# An antibody Fv against restriction endonuclease subunit S

The starting design was an antibody Fv modelled against restriction endonuclease subunit S from Enterobacteriaceae, possibly a single domain of that protein.

Target sequence: MSCRYLKIEDFCSTGSGGTPSRAKPEYYEGGDIPWIKSGDLKDSKIYEANEYITAAGLENSSAKIVEKDSILIAMYGATVGRLAILGINAATNQAICNIRPEKTIAD

Starting design: VH: QVQLVQSGAEVKKPGASVKVSCKASGYTKGVDDTEWVRQAPRQGLEWMGEIGLFLPNPRLNQKFKDRVTMTRDTSTSTVYMELSSLRSEDTAVYYCAREESSKIKYYWGQGTLVTVSS VL: DIVMTQTPLSLSVTPGQPASISCRSSQSLTLLLGVSYLYWYLHKPGQPPQLLIYEADKRASGVPDRFSGSGSGTDFTLKISRVEAEDVGVYYCMQRLWRQQTFGGGTKVEIK

Co-folded model of the target and the binder:
Amino acid sequence: MSCRYLKIEDFCSTGSGGTPSRAKPEYYEGGDIPWIKSGDLKDSKIYEANEYITAAGLENSSAKIVEKDSILIAMYGATVGRLAILGINAATNQAICNIRPEKTIAD
Amino acid sequence: QVQLVQSGAEVKKPGASVKVSCKASGYTKGVDDTEWVRQAPRQGLEWMGEIGLFLPNPRLNQKFKDRVTMTRDTSTSTVYMELSSLRSEDTAVYYCAREESSKIKYYWGQGTLVTVSS
Amino acid sequence: DIVMTQTPLSLSVTPGQPASISCRSSQSLTLLLGVSYLYWYLHKPGQPPQLLIYEADKRASGVPDRFSGSGSGTDFTLKISRVEAEDVGVYYCMQRLWRQQTFGGGTKVEIK
Repeated sequence: MSCRYLKIEDFCSTGSGGTPSRAKPEYYEGGDIPWIKSGDLKDSKIYEANEYITAAGLENSSAKIVEKDSILIAMYGATVGRLAILGINAATNQAICNIRPEKTIAD
Repeated sequence: QVQLVQSGAEVKKPGASVKVSCKASGYTKGVDDTEWVRQAPRQGLEWMGEIGLFLPNPRLNQKFKDRVTMTRDTSTSTVYMELSSLRSEDTAVYYCAREESSKIKYYWGQGTLVTVSS
Repeated sequence: DIVMTQTPLSLSVTPGQPASISCRSSQSLTLLLGVSYLYWYLHKPGQPPQLLIYEADKRASGVPDRFSGSGSGTDFTLKISRVEAEDVGVYYCMQRLWRQQTFGGGTKVEIK
């Protein structure tokens, strides 16, 4: 077995994620876009979200859609180092770094 | 709950294009991607690509990247797959599918036969 | 592309007897957390494909417990503990790693 040492920043998407303003109910109410927070990472594959945001919430925050089968890593707080694999397309909060599962990235 | 209805069978000549539709009735929160799979006569299954509501850029099988276009119309809950520069080996049944991930279940369209003959 | 190789190409099985189908990938499908991006489908004539096994060893909703998957890395196996008449069809392994999905060539299962 051969191990390679890689920096997380070499894989992470710019702007990792975001939290739509909690003061704006229209960013959450009736939302269909899965939104994953660092507390949702349980070293497993995620097939559904505990919270959803609207298109307006996505557009008016740093949140970005991360494609399914991406690897998520908690970057801060009590959950730091926790992992998950997306089983769905979802947005993430600012405490999550995503790694896209593409061979071209590894080049 | 979710039903996928595809457009009808088509007969095309080599070099033409075909556009197959896949309309969803019903709703599943958090379901995004529609996948396309085909099977030619006496051949195995072949993945063509997928497109989502929240992640609109399609992910396409490299084999078909130059010939496949996937688009969506969110107002009608319809996804389209267009295959151009048709060849006889593109004769196949084309299926669309959506995954209900919380139950690890797929909803499949009924299939669309595309026949390419001169 | 990740090449998926299935063996055997066909099986004739006496009803009630076990069956075993092998799938080998050209590169590891097992990543962090021990998750394998390997799936098994059954395609019966005149029907759409149906998912049997996801993530190498997990049964999909509604799939009988006589179906089980195992393996990791590059080598995977689907087992049917007691083949029934309704199990006839072509079985495919499929990988979903790195934004590419490829099917194995299929294994036809028949009752004899």

All structures and outcomes here were computed, not measured, and real binding may differ. Residues are numbered sequentially along each chain, not by an antibody scheme.

Heavy-chain F54 and L55 rested on target I65, while light-chain L33 and V35 covered target I85. Salt bridges joined heavy-chain D33 to target K68, heavy-chain R59 to target E67, light-chain E55 to target K45, and light-chain R99 to target E67 and E102. Each trial modified the best design so far, called the parent.

## The loops over target I65 and I85

Trial 1 made the heavy-chain changes G30K/D33T/L55E. G30 had grazed target D32, D33 had paired with target K68 and hydrogen-bonded to N89, and L55 had lain against target I65 and E67. The variant underperformed in silico and could not be placed reliably on the target. Losing a salt bridge or bringing an acid beside target E67 could have been responsible, but neither change was tested alone.

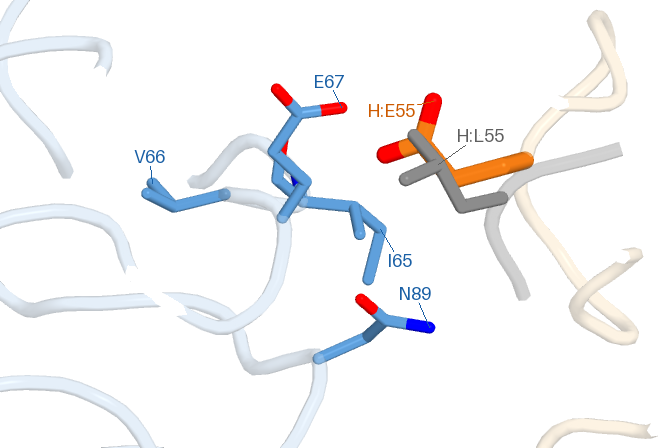
Heavy-chain L55E laid onto the parent's pose near target I65, V66, E67 and N89, with the old side chain gray, the new one orange and target residues blue. Each close-up shows one of several predicted models, with close polar atoms joined by dashes; the description keeps to bonds found in a majority of the models.

Trial 2 introduced light-chain L33F, where leucine had touched target D43, S44 and I85. Predicted binding was about the same, and the parent stayed. The ring kept those contacts and also reached target L83 and A84, so covering more surface brought no evident benefit.

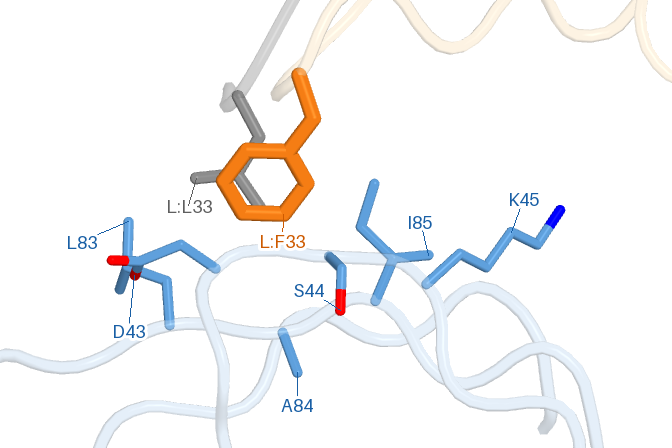
Light-chain L33F among target D43, S44, L83, A84 and I85.

In trial 3, light-chain Y37L replaced a tyrosine lying against target D69. The variant was predicted to bind more tightly and became the parent. Leucine still touched D69, while light-chain L31 gained contact with target I85 and heavy-chain G30 formed a backbone-to-backbone hydrogen bond with target D32. The smaller side chain may have let both chains settle more closely.

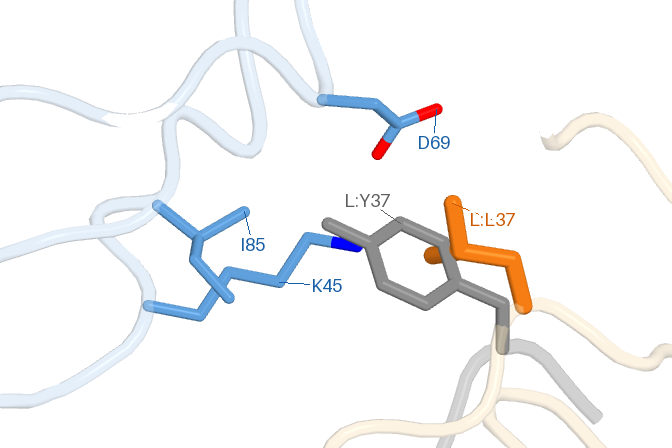
Light-chain Y37L near target K45, D69 and I85.

## Around target K45 and across the binding loops

Trial 4 tested light-chain E55M. The glutamate had rested against target K45 in a salt bridge and hydrogen-bonded to target Y47. The predicted effect was strongly negative, and no dependable pose emerged. Methionine is uncharged and a poor hydrogen-bond partner, so it probably could not serve either neighbour as the carboxylate had.

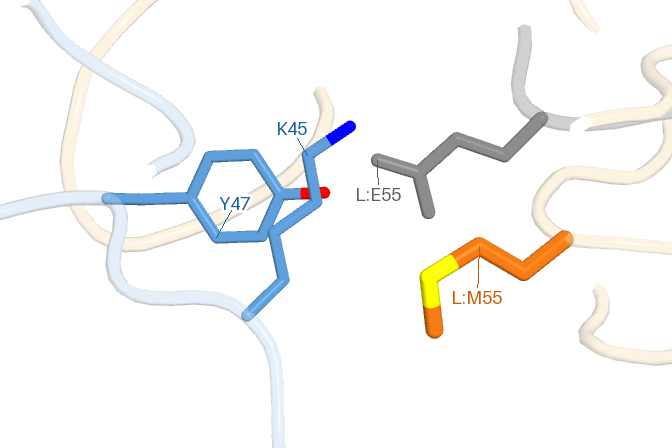
Light-chain E55M beside target K45 and Y47.

Trial 5 combined heavy-chain F54L/I104P with light-chain R99L. F54 had covered target D32, I33, P34 and I65, I104 had touched target Y47, and R99 had paired with target E67 while lying against R100. This variant was predicted to bind far more weakly, and its placement was uncertain. A smaller hydrophobic side chain, a proline constraining the loop and a lost charge pair were all plausible causes that this trial could not separate.

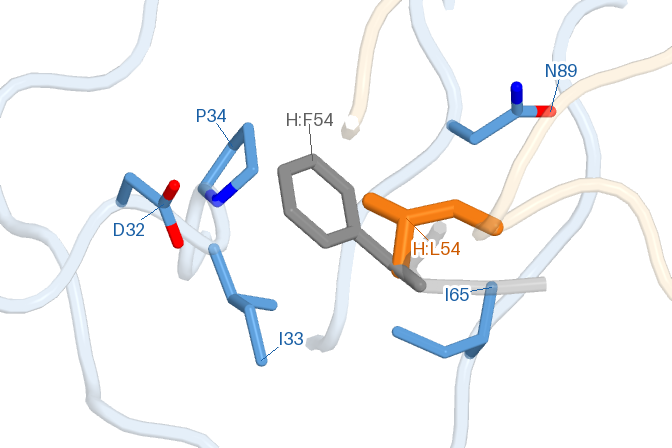
Heavy-chain F54L with target D32, I33, P34, I65 and N89.

Trial 6 made light-chain Y39D at a tyrosine that had only brushed target K45. The change was predicted to impair binding. Aspartate found no lasting partner despite the nearby lysine. Heavy-chain D32 lost its hydrogen bond to target N89 and heavy-chain F54 left target P34, which may have outweighed gains such as a salt bridge from heavy-chain R59 to target E67.

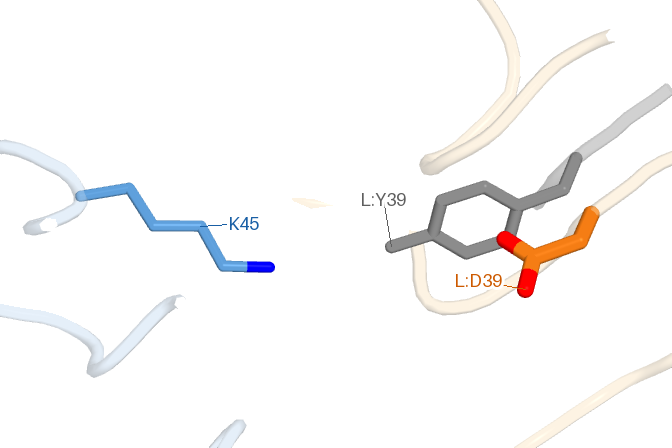
Light-chain Y39D near target K45.

Trial 7 joined heavy-chain Y27H to light-chain Y39E/Q100E. Y27 had leaned on target D32, Y39 had grazed target K45, and Q100 had made no regular contact. The combination underperformed in silico. None of the new side chains engaged the target steadily, and the same heavy-chain contacts with target N89 and P34 disappeared. An acid at light-chain position 39 was again a suspect, although the other changes could have contributed.

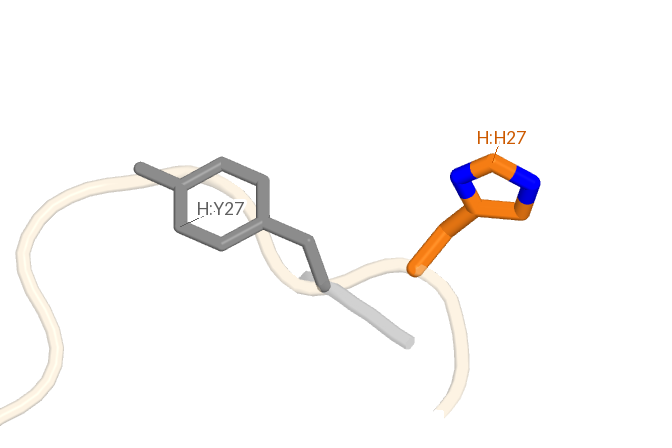
Heavy-chain Y27H, with the parent laid onto the variant's pose and no target residue close enough to draw.

## Light-chain CDR3

Trial 8 introduced light-chain L97E at a leucine with no consistent target contact. The variant was predicted to bind much more weakly. Glutamate found no partner either, while heavy-chain D32 again lost target N89 and heavy-chain F54 lost target P34. Added negative charge may have disturbed a loop facing acidic target residues, but the contacts did not explain the size of the loss.

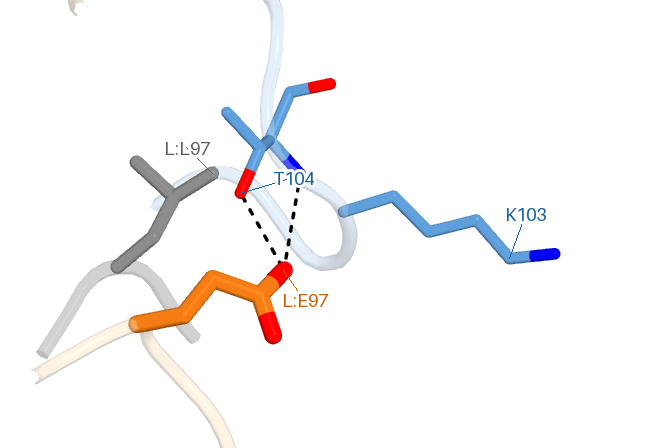
Light-chain L97E near target K103 and T104.

Trial 9 took light-chain R99L alone, removing the arginine that had paired with target E67 and lain alongside target R100. It underperformed severely in silico, leaving no trustworthy pose. The salt bridge was probably worth more than any relief of repulsion from R100. This change could have sufficed for the loss in trial 5, though that did not clear the accompanying changes.

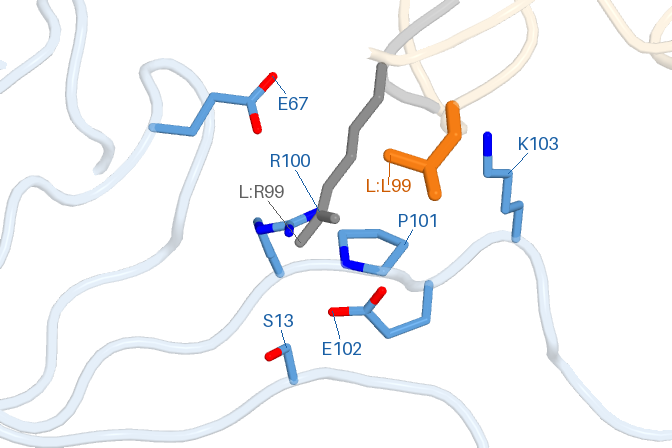
Light-chain R99L near target E67, R100, P101 and E102.

In trial 10, light-chain W98R replaced a tryptophan resting on target P101. The predicted effect was positive, and the change was carried forward with light-chain Y37L. Arginine lay against target E102, without a defined salt bridge. Target K68 exchanged heavy-chain E99 for E50 as a partner, and now had heavy-chain R59 as a like-charged neighbour in place of light-chain R96. A positive side chain probably suited the surface around E102, though this rearrangement may also have mattered.

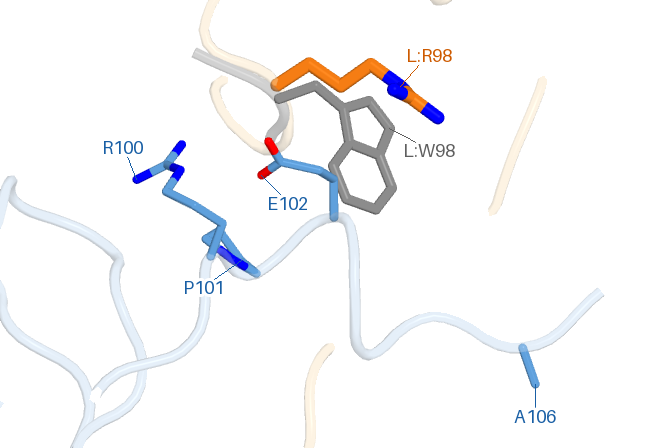
Light-chain W98R with target R100, P101, E102 and A106.

## The target's I85 patch and D32 edge

Trial 11 repeated light-chain L33F on the new parent, where leucine still touched target D43, S44 and I85. Here it was predicted to impair binding. The ring added target L83 and A84 just as in trial 2, so the contacts did not explain the difference. Tolerance for the larger residue apparently depended on the rest of the binder.

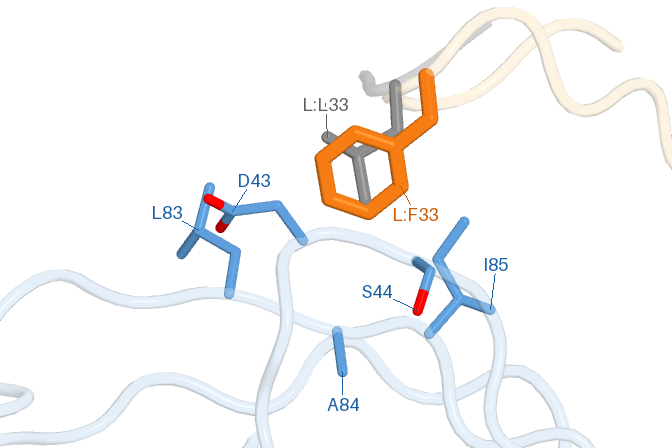
Light-chain L33F against target D43, S44, L83, A84 and I85.

Trial 12 combined heavy-chain K29R with light-chain L33F/R99Y. K29 had hydrogen-bonded to the backbone of target G31 and touched target D32 and Y52. L33 had occupied the target's I85 patch, and R99 had paired with target E67. The predicted effect was strongly negative. R29 only skimmed target D32 and Y52, F33 made its wider contacts again, and Y99 had no stable partner. Heavy-chain hydrogen bonds to target D32 and N89 also went. Given trial 9, losing R99 was the likeliest main cause.

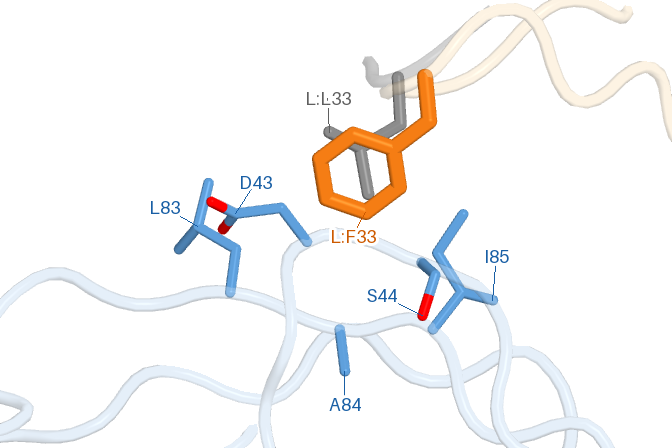
Light-chain L33F beside target D43, S44, L83, A84 and I85.

Trial 13 made heavy-chain G30P/D32F/F54L. G30 had shared a backbone hydrogen bond with target D32, heavy-chain D32 had hydrogen-bonded to target N89, and F54 had covered target I33, P34, I65 and N89. The variant was predicted to bind more weakly. P30 scarcely reached target D32, F32 had no steady contact, and L54 missed target P34. Proline lacks a backbone amide hydrogen and phenylalanine cannot replace aspartate's hydrogen bond, so each change offered a possible cause.

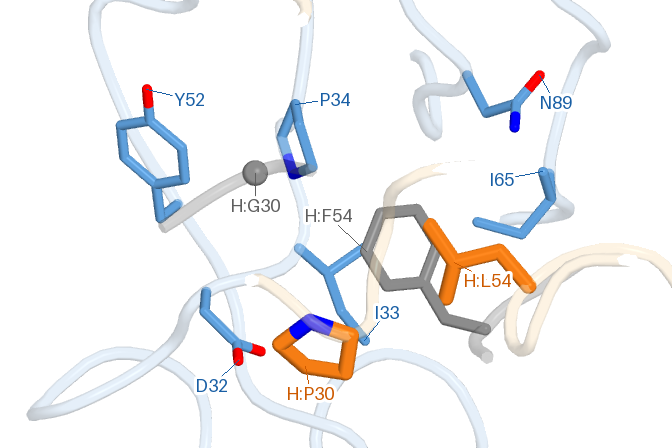
Heavy-chain G30P/F54L with target D32, I33, P34, Y52, I65 and N89.

Trial 14 isolated heavy-chain F54L, replacing the ring over target I33, P34, I65 and N89. It underperformed in silico. Leucine kept all but P34, and the hydrogen bonds from heavy-chain K29 and G30 to the target backbone disappeared. The broad ring may have helped hold the neighbouring loop against this edge.

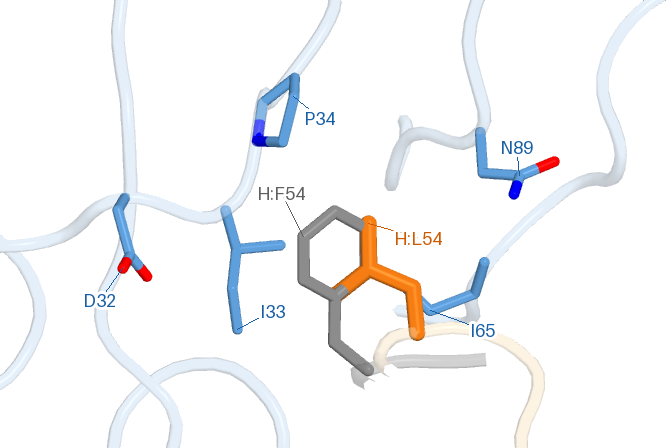
Heavy-chain F54L near target D32, I33, P34, I65 and N89.

Trial 15 tested heavy-chain D32T at the aspartate hydrogen-bonded to target N89. The change was predicted to impair binding. Threonine hardly reached N89, and heavy-chain K29 and G30 again lost their hydrogen bonds, although heavy-chain S101 gained one to the backbone of target Y47. Aspartate's hold on the N89 residue probably helped position the whole loop.

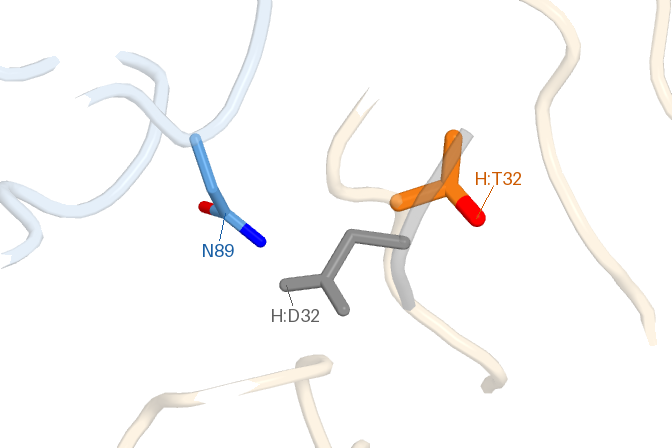
Heavy-chain D32T beside target N89.

## Target K45, Y47 and the surrounding loops

Trial 16 introduced light-chain Y39K, where tyrosine had lightly touched target K45 and D69. The predicted effect was roughly neutral, and the parent was retained. Lysine made no persistent contact, light-chain E55 lost its salt bridge to target K45, and heavy-chain S101 gained contact with target Y47. The tyrosine thus seemed dispensable, and the earlier acids may have been disfavored by nearby target D69, though they were tried on a different parent. The result also suggested that E55 contributed more than its salt bridge.

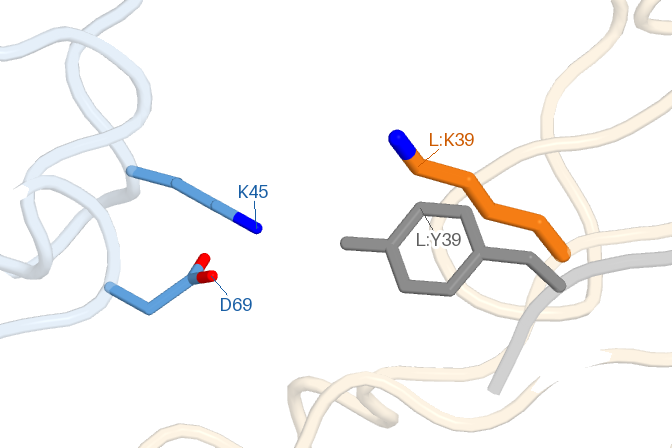
Light-chain Y39K near target K45 and D69.

Trial 17 combined heavy-chain K29R/I104Y with light-chain R98K. K29 had hydrogen-bonded to the backbone of target G31 and touched target D32 and Y52, I104 had rested on target Y47, and R98 had lain against target E102. The variant was predicted to bind more tightly and became the parent. R29 kept the lysine's contacts and added a salt bridge to target D32, while Y104 and K98 retained their predecessors' partners. The new charge pair or an aromatic contact with Y47 may have helped, but no change was isolated, and R29 had formed no such bridge in trial 12.

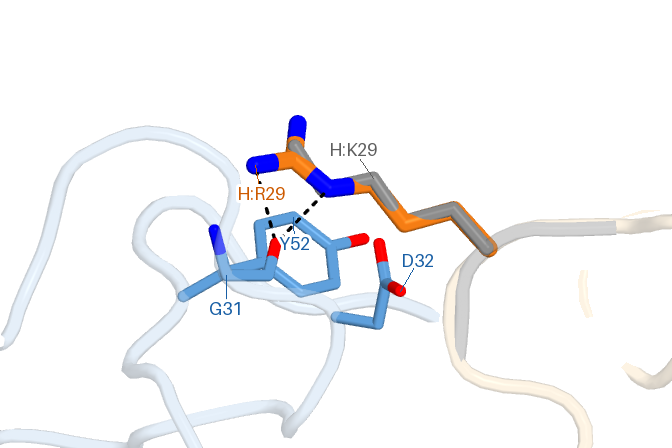
Heavy-chain K29R with target G31, D32 and Y52.

## The whole interface

The best design came from trial 17 and carried heavy-chain K29R/I104Y and light-chain Y37L/W98K relative to the start. It far outperformed the starting design in silico, and its interface was predicted with confidence.

Final design: VH: QVQLVQSGAEVKKPGASVKVSCKASGYTRGVDDTEWVRQAPRQGLEWMGEIGLFLPNPRLNQKFKDRVTMTRDTSTSTVYMELSSLRSEDTAVYYCAREESSKYKYYWGQGTLVTVSS VL: DIVMTQTPLSLSVTPGQPASISCRSSQSLTLLLGVSLLYWYLHKPGQPPQLLIYEADKRASGVPDRFSGSGSGTDFTLKISRVEAEDVGVYYCMQRLKRQQTFGGGTKVEIK

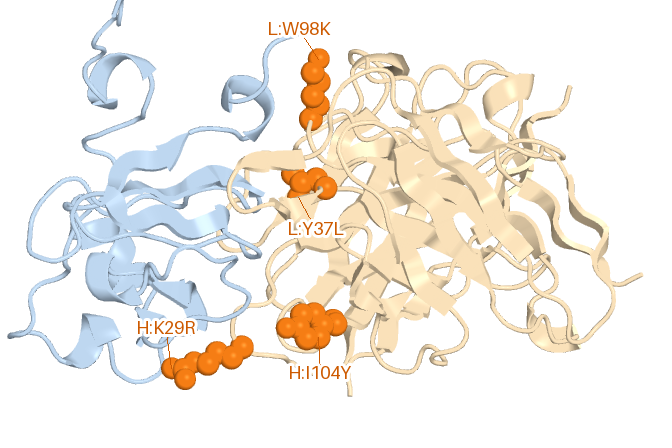
The final complex, with the target pale blue, the binder pale orange and side chains that differ from the start as orange spheres.

The predictions favored charged side chains matched to local partners. The strongest cases were light-chain R99 at target E67 and light-chain E55 at target K45 and Y47, where uncharged replacements caused large predicted losses. Light-chain position 98 favored a positive residue beside target E102, with arginine supported alone and lysine only in combination. Heavy-chain D33 and E50 supplied acids for target K68, although neither was tested separately.

At the target's G31 to P34 edge, the predictions favored an aromatic ring at heavy-chain position 54, along with heavy-chain D32 hydrogen-bonded to target N89. Heavy-chain G30 and R29 along that edge, and heavy-chain Y104 against target Y47, had support only from combined changes. On the light chain, leucine was preferred to tyrosine at position 37 and was at least as good as phenylalanine at position 33.

The predictions argued against acids at light-chain positions 39 and 97, even though the residues they replaced had little direct contact. They also disfavored shrinking heavy-chain F54 or loosening the hydrogen bonds of heavy-chain CDR1, and gave no reward for extra bulk over target I85.